Side-chain changes in a nanobody designed against ComD

The target is the histidine kinase ComD of the Streptococcus competence regulon, possibly a single domain of it.

Target sequence: MDQLTNPILASFLSNRIVGTRSAHIDITINISPKFGEVPLSDLDLYQLLQTSDKAVLKHLRPDTKIHSSYLQMDHSQLFVVELPVLTDSVSKDKELNDLVKTLPNVDYRVGFHEGYLIQIIEVFEPGY

Starting nanobody, numbered sequentially along the chain: EVQLVESGGGLVQAGGSLRLSCVASGIDISDYSMAWYRQPPGNERDWVATILGDYISYADSVKGRFTVSRDNAKNTLYLQMNSLEPEDTATYYCWDGYDDIWGQGTLVTVSS

The two are predicted to dock like this:
């Protein structure tokens, strides 16, 4: 199990863990091997992750279990959140979508798979 | 108890094809992020491919030659490997990214 080397990510995860435990939200967080540095400024990265959490929290219901993954691809990183939902409607969060549009190396998608909402944020290396 | 078991590795000549399987038990792979990694002899594990719902992504070194897929009825993840090169020689692992569970691996050797 590798530790995160990015201090903004480490601080964000620590705050998520403390916050979810205080709110009694069940969350699982997995980080792929060799998760690298994210090519965003510290401010942009924090804003992106914070806005991503806000987009997910509006779907929370009692006893919801959240699965969160940080995944390393060849030229990008993924920030994935999955949670069970009752709807198969596909709808991006407006605030998150507006933020992502200001970030040229970030892609945002949301979908549904077998009863789960899947939110994917992908941050690309410059030039990809 | 979650278990992943890879199979289908072996010795193949360059230009050949192999299909690897990863059979899961204790989870439903259709619900989870799944990936293939490979570890060349004497090296670290390298990412090969990820499948997550409708999202599929491949490492540059295998794009166009390898295809990941899953059969939910058999709870099995596949890696179809075509146009194999000696540089593809590695132990191949499947990974359950939600539970952080690895299979034991299956060895692929590509001879020139």
């Amino acid at each position: 199990m590798d530790q995160l080397t990015n201090p903004i990510l480490a601080s964000f995860l620590s705050n998520r863990i403390v916050g979810t435990r205080s709110a009694h939200i069940d969350i699982t967080i997995n980080i792929s091997p060799k998760f690298g540095e994210v090519p965003l400024s510290d401010l942009d990265l924090y804003q992106l992750l914070q806005t991503s959490d806000k987009a997910v929290l509006k779907h929370l219901r009692p006893d919801t279990k959240i699965h969160s993954s940080y995944l390393q691809m060849d030229h990008s990183q993924l920030f994935v959140v999955e949670l069970p939902v009752l709807t198969d409607s596909v709808s991006k969060d407006k605030e998150l979508n507006d933020l992502v549009k200001t970030l040229p190396n970030v892609d945002y998608r949301v979908g549904f798979h077998e009863g789960y909402l899947i939110q994917i944020i992908e941050v690309f290396e410059p030039g990809y | 108890e979650v278990q992943l078991v890879e199979s289908g590795g072996g010795l193949v000549q360059a230009g050949g094809s192999l299909r690897l399987s990863c059979v899961a038990s204790g989870i439903d792979i259709s619900d989870y992020s799944m990936a293939w990694y490979r570890q060349p002899p004497g090296n670290e594990r390298d990412w090969v491919a990820t499948i997550l719902g409708d999202y599929i992504s491949y490492a540059d070194s295998v794009k166009g030659r390898f295809t990941v897929s899953r059969d939910n009825a058999k709870n099995t993840l596949y890696l179809q490997m075509n146009s194999l090169e000696p540089e593809d020689t590695a132990t191949y692992y499947c990974w359950d990214g939600y539970d952080d569970i690895w299979g034991q691996g299956t060895l692929v050797t590509v001879s020139s």

All structures and binding outcomes described here are computational predictions, not measurements.

The first step changes Leu52→Phe in CDR2 of the starting nanobody, which serves as the reference, and is expected to hurt. Leu52 rests against target Val80 and Ile120, whereas the variant cannot be placed reliably on the target. A rigid aromatic ring may fit this hydrophobic patch less well than leucine does.

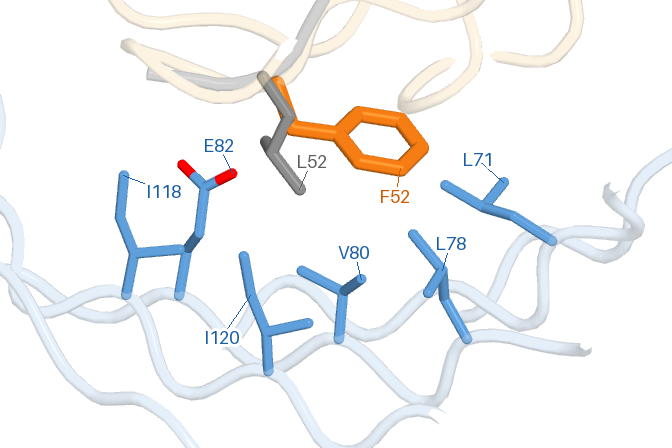
Leu52→Phe is overlaid on the reference pose near target Val80 and Ile120, with the old side chain gray, the new one orange and target residues blue. Dashes in these pictures mark polar contacts in a single prediction; the description keeps to bonds found in a majority of the models.

Tyr55→Arg, also in CDR2, is expected to hurt. The tyrosine lies against target Leu78 and Glu122 and hydrogen-bonds to the latter. Arginine could in principle pair with that glutamate, but no dependable complex emerges, which suggests that a positive charge does not make up for the ring.

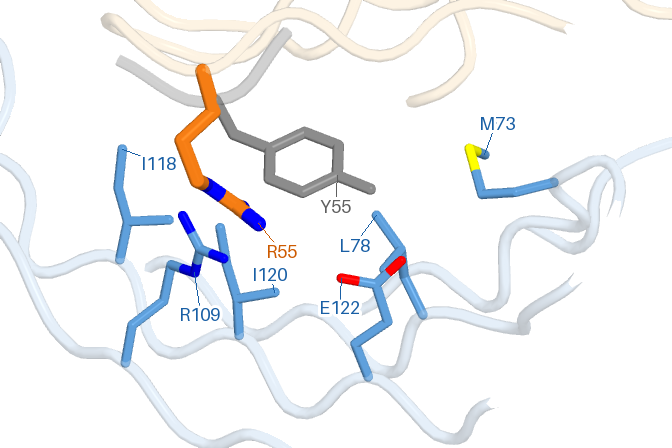
Tyr55→Arg is overlaid on the reference pose beside target Leu78, Arg109 and Glu122.

The next step combines Tyr55→Arg with Tyr98→Ser and Asp100→Gln in CDR3, and is likewise expected to hurt. In the reference, Tyr98 covers target His67 and Glu82 and forms a backbone hydrogen bond to target Asn30, which binder Asp100 only grazes. The variant's placement is uncertain. Serine would give up the ring's packing, but Arg55 alone is already unfavorable, so the other changes cannot be judged.

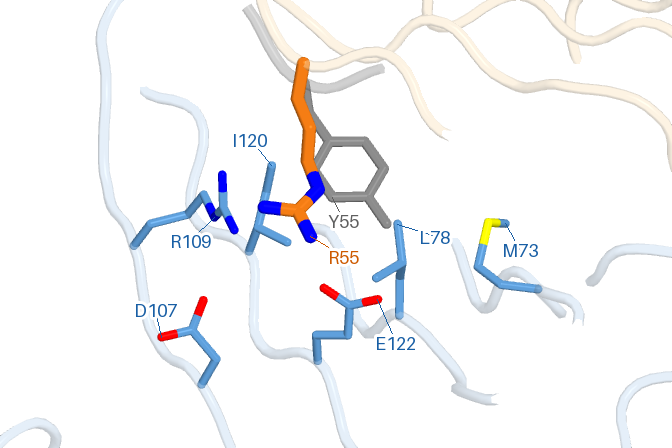
Tyr55→Arg from the triple variant is superimposed on the reference pose near target Leu78, Ile120 and Glu122.

Together, Ser30→Asn, Ala59→Tyr and Asp100→His are expected to hurt. Binder Ser30 hydrogen-bonds to target Glu114 and, through the backbone, to His113, while binder Ala59 and Asp100 only brush target Asp74 and Asn30, respectively. With no trustworthy arrangement for the variant, the contacts do not reveal which change is responsible.

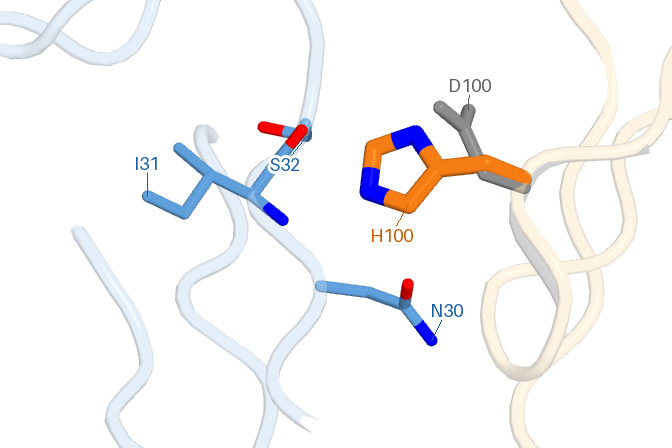
Asp100→His is laid onto the reference pose next to target Asn30, Ile31 and Ser32.

A step making Leu52→Lys, Ser57→Asp and Tyr98→Arg is expected to hurt as well. It puts charges where the binder meets target Val80 and Ile120, skims Met73, and covers His67 and Glu82. Burying charge against the hydrophobic residues is a plausible cost, although the binding mode is unresolved and no change is isolated.

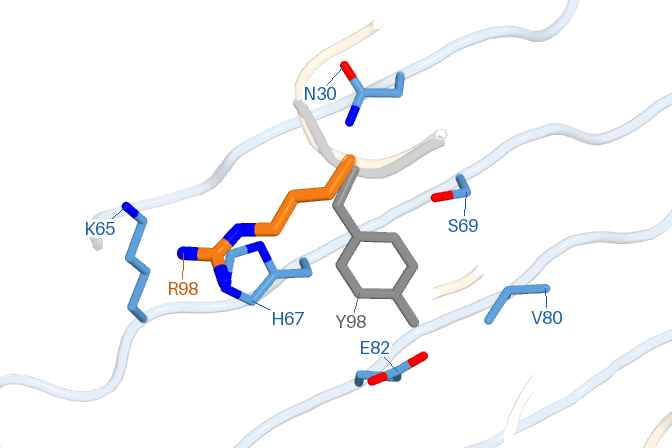
Tyr98→Arg is overlaid on the reference pose near target Asn30, His67 and Glu82.

In CDR3, Trp95→Phe is expected to hurt. The tryptophan spans target Ser32 and Leu71, and the variant finds no convincing position. The smaller ring probably cannot fill the same space. The starting design remains the reference.

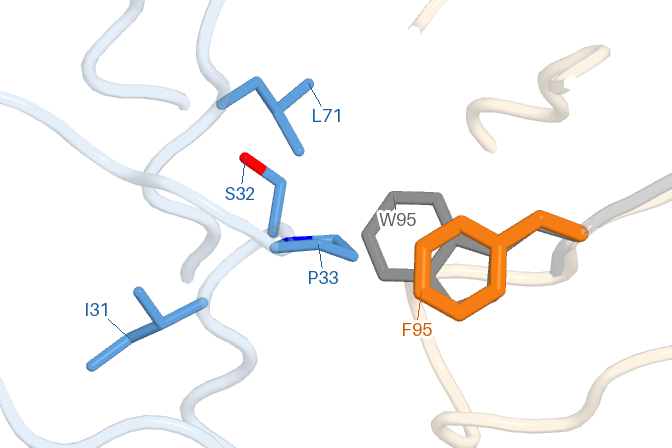
Trp95→Phe is superimposed on the reference pose beside target Ser32, Pro33 and Leu71.

Ser57→Tyr in CDR2 is expected to help greatly. Where serine hardly reaches target Met73, tyrosine lies against both Met73 and Leu78, apparently covering hydrophobic surface that the short side chain could not. Neighboring contacts also shift: binder Leu52 trades target Val80 for Leu71, binder Asp54 gains a hydrogen bond to target His113, and binder Thr50 leaves Met73. Binder Asp28 no longer sits near the like charge of target Glu114. This variant becomes the reference.

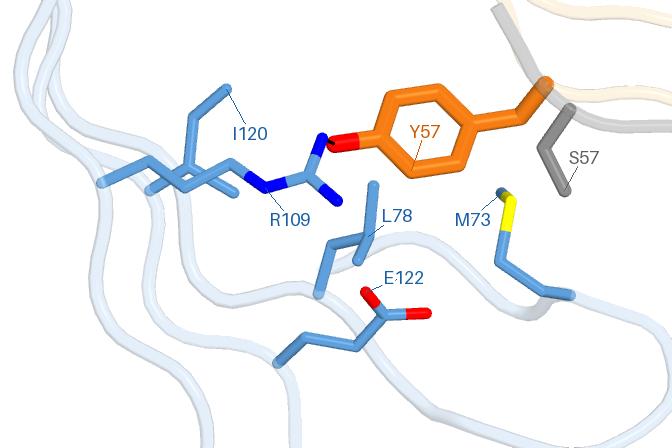
Ser57→Tyr is shown with target Met73, Leu78 and Arg109.

Pairing Ser30→Gln with Gly53→Thr is expected to hurt badly. Ser30 has a backbone hydrogen bond to target His113 and rests on Glu114, but glutamine keeps only a marginal contact with Glu114. Thr53 presses against His113, which glycine scarcely touched. The added bulk may displace the loops, though either change could be the cause.

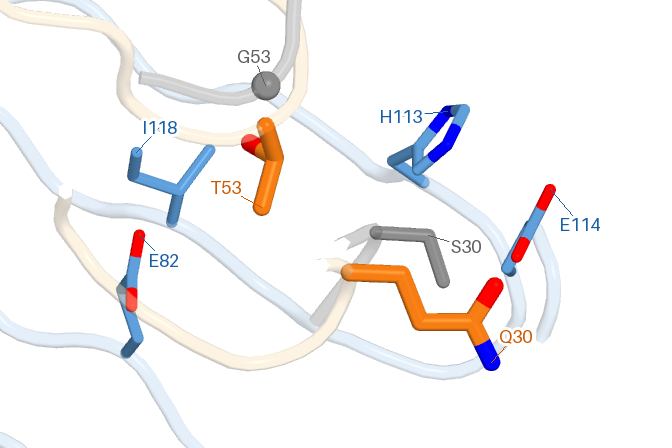
Gly53→Thr and Ser30→Gln are shown with target His113, Glu114 and Ile118.

Trp95→Thr is expected to hurt severely. In this reference the tryptophan contacts target Ser32, Pro33 and Leu71. Threonine holds none of these steadily, and binder Trp102 also loses its contact with Pro33. Taken with the phenylalanine result, this suggests that position 95 needs a large ring system.

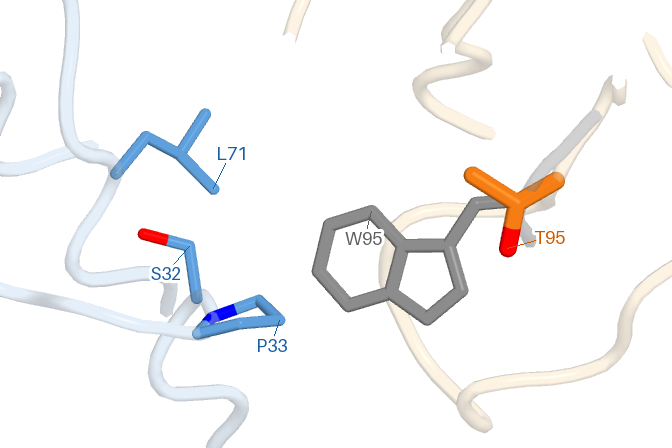
Trp95→Thr appears beside target Ser32, Pro33 and Leu71.

The combination of Asp31→Glu in CDR1 and Tyr98→Trp in CDR3 is expected to help. Binder residue 31 touches target Tyr116 in either form. Trp98 keeps the backbone hydrogen bond to target Asn30 and the contact with His67, and adds packing against Glu82 and Tyr116 and a hydrogen bond to Glu82. The broader indole, with its NH donor, offers a plausible explanation, but the two changes are not tested separately. Both are carried into the new reference.

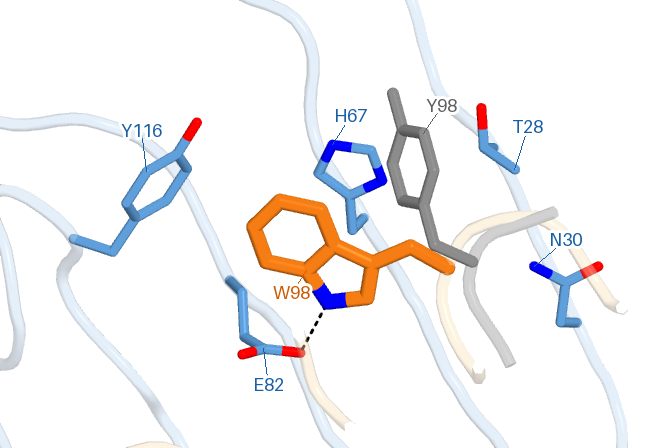
Tyr98→Trp is shown among target Asn30, His67, Glu82 and Tyr116.

Leu52→Met, Tyr57→Met and Asp99→Asn, made together, are expected to hurt greatly. In the reference, Leu52 nestles among target Leu71, Val80 and Ile120, while Tyr57 covers target Met73 and Leu78 and now hydrogen-bonds to Arg109. Binder Asp99 has only a glancing contact with target Asn30. The variant has no reliable placement, perhaps because two flexible methionines replace side chains whose shapes suit the patch.

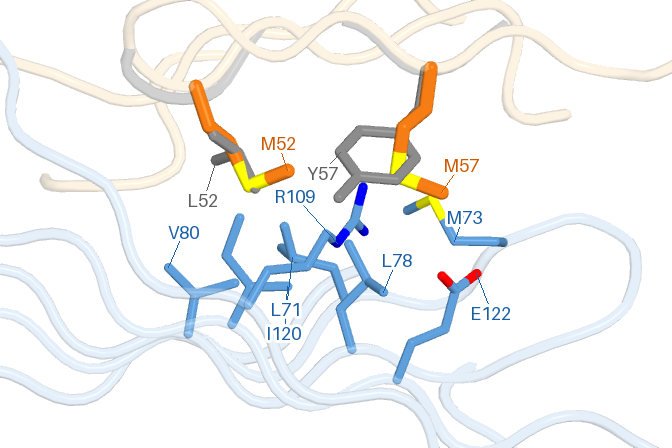
Leu52→Met and Tyr57→Met are shown with target Leu71, Met73, Leu78, Val80 and Ile120.

Asp28→Thr with Asp54→Arg is expected to make little difference. Binder position 28 has no lasting contact before or after. At position 54, a hydrogen bond to target His113 gives way to one with the backbone of target Phe112, seemingly an even exchange. The reference is unchanged.

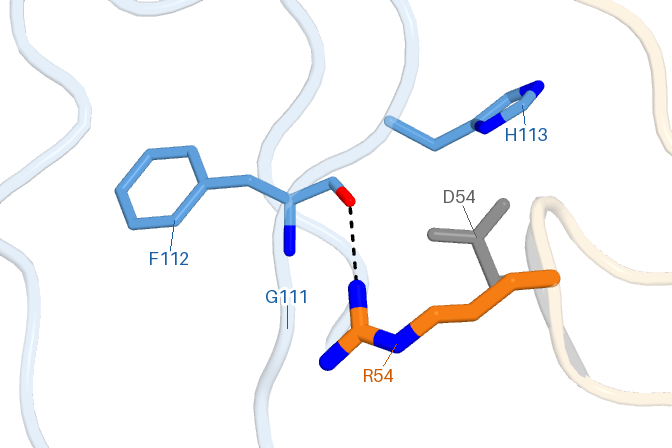
Asp54→Arg is shown near target Gly111, Phe112 and His113.

On its own, Asp54→Arg is expected to neither help nor hurt, and it is not adopted at this step. The arginine loses the hydrogen bond to target His113 and merely skims that residue. The bond therefore appears to contribute little, and the position tolerates either charge.

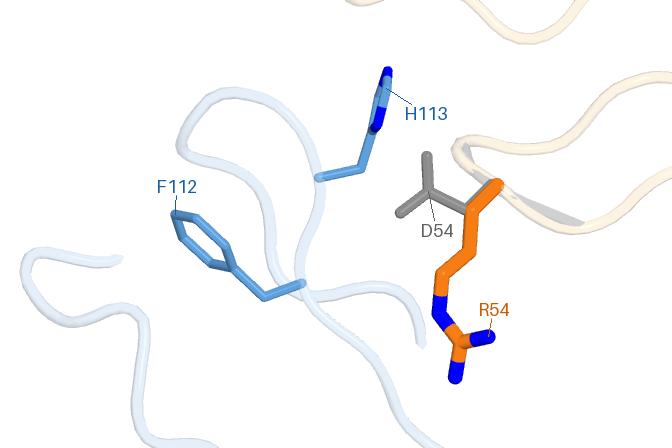
Asp54→Arg appears beside target Phe112 and His113.

The single change Tyr57→Met is expected to hurt. Methionine retains target Leu78 but loses Met73 and the hydrogen bond to Arg109, and binder Ser30 no longer rests on target Glu114. Hydrophobic character alone seems to do only part of the tyrosine's job. The setback is smaller than when Met52 and Asn99 accompany it, suggesting that one or both add a cost.

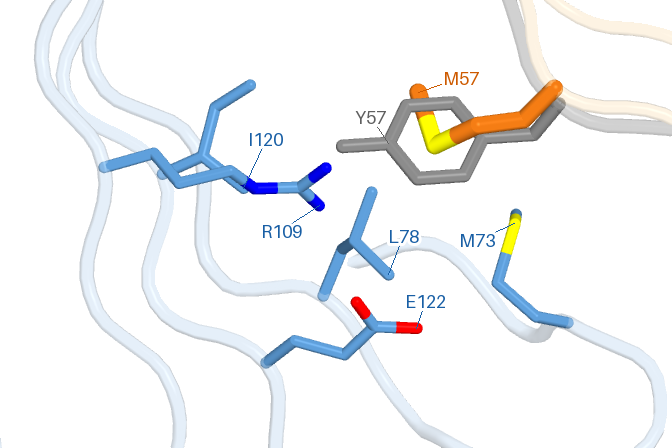
Tyr57→Met is shown with target Met73, Leu78 and Arg109.

At the same position, Tyr57→Asp is expected to hurt severely. Aspartate loses the tyrosine's contacts and brings a negative charge close to target Glu122. Binder Tyr55 picks up target Leu78, but binder Leu52 loses target Leu71, and the hydrogen bonds from binder Asp54 and Trp98 to target His113 and Glu82 disappear. Repulsion on top of lost packing would explain why aspartate fares worse than methionine.

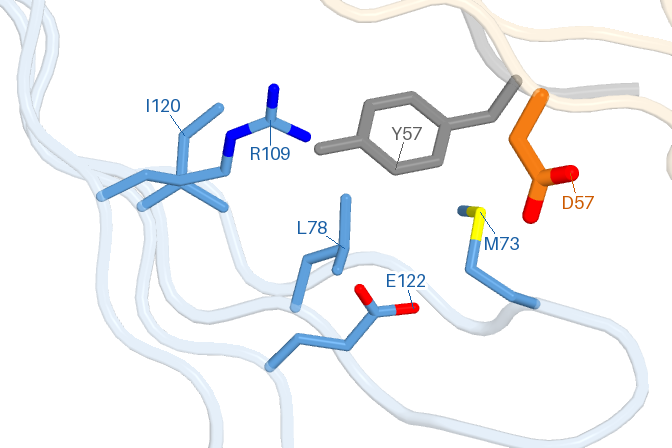
Tyr57→Asp is shown with target Met73, Leu78, Arg109 and Glu122.

Tyr32→His, Asp54→Arg and Gly97→Thr are jointly expected to help, and all three enter the reference. Binder residue 32 makes no steady contact in either form, Arg54 again gives up the hydrogen bond to target His113, and Thr97 preserves the backbone hydrogen bond to target Asn30. The one gain is that binder Trp95 now reaches target Ile31. Since Arg54 alone is neutral, His32 or Thr97 may adjust the loops, but the contacts do not settle the cause.

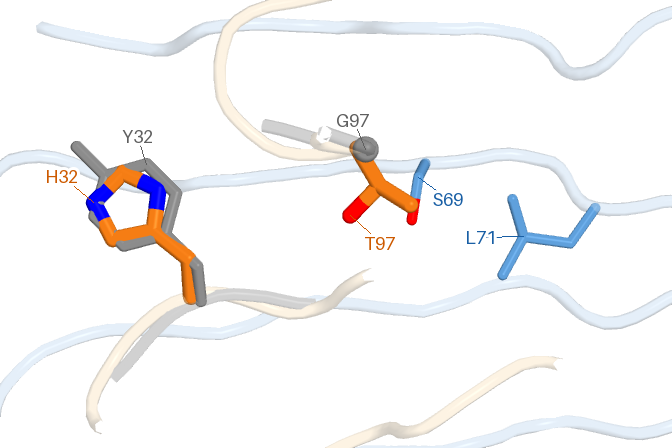
Gly97→Thr and Tyr32→His are shown with target Ser69 and Leu71.

The best design overall carries Asp31→Glu, Tyr32→His, Asp54→Arg, Ser57→Tyr, Gly97→Thr and Tyr98→Trp, and is predicted to bind far better than the starting nanobody.

Final sequence: EVQLVESGGGLVQAGGSLRLSCVASGIDISEHSMAWYRQPPGNERDWVATILGRYIYYADSVKGRFTVSRDNAKNTLYLQMNSLEPEDTATYYCWDTWDDIWGQGTLVTVSS

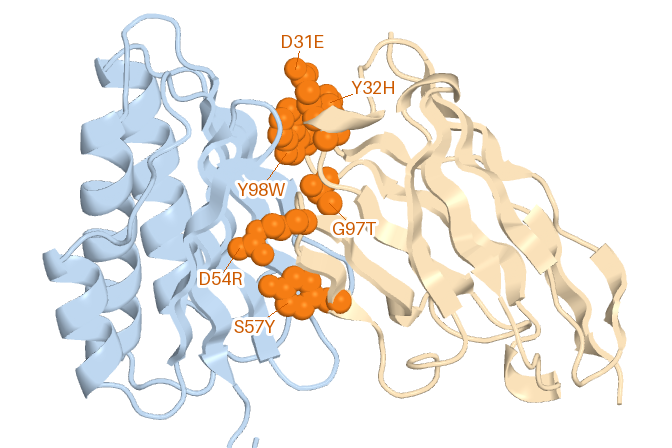
The whole final complex is shown with the target pale blue, the binder pale orange and the side chains that differ from the start as orange spheres.

The predictions favor a binder that covers the hydrophobic face of the target's strands with well-fitted side chains. The clearest preference is for tyrosine at binder position 57, with its ring on target Met73 and Leu78 and a hydrogen bond to Arg109. Nearby, they favor leucine at 52 against target Leu71, Val80 and Ile120, and tyrosine at 55, which in the final complex lies over target Arg109, Gly111 and Ile120. In CDR3, tryptophan is preferred at 95, against target Ile31, Ser32 and Leu71. Tryptophan at 98, favored in company with Glu31, covers target His67, Glu82 and Tyr116, while backbone hydrogen bonds tie positions 97 and 98 to target Asn30.

The modelled interface also draws on framework residues that were never varied: Tyr37 and Trp102 on target Pro33, Trp47 on target Met73 and Asp74, and Glu44 and Asp46 in salt bridges with target Lys34. Binder positions 28 and 54 appear tolerant. The predictions disfavor shrinking Trp95, placing phenylalanine at 52 or arginine at 55, enlarging Ser30 and Gly53 together, and giving up the ring at 57, above all for an acid beside target Glu122.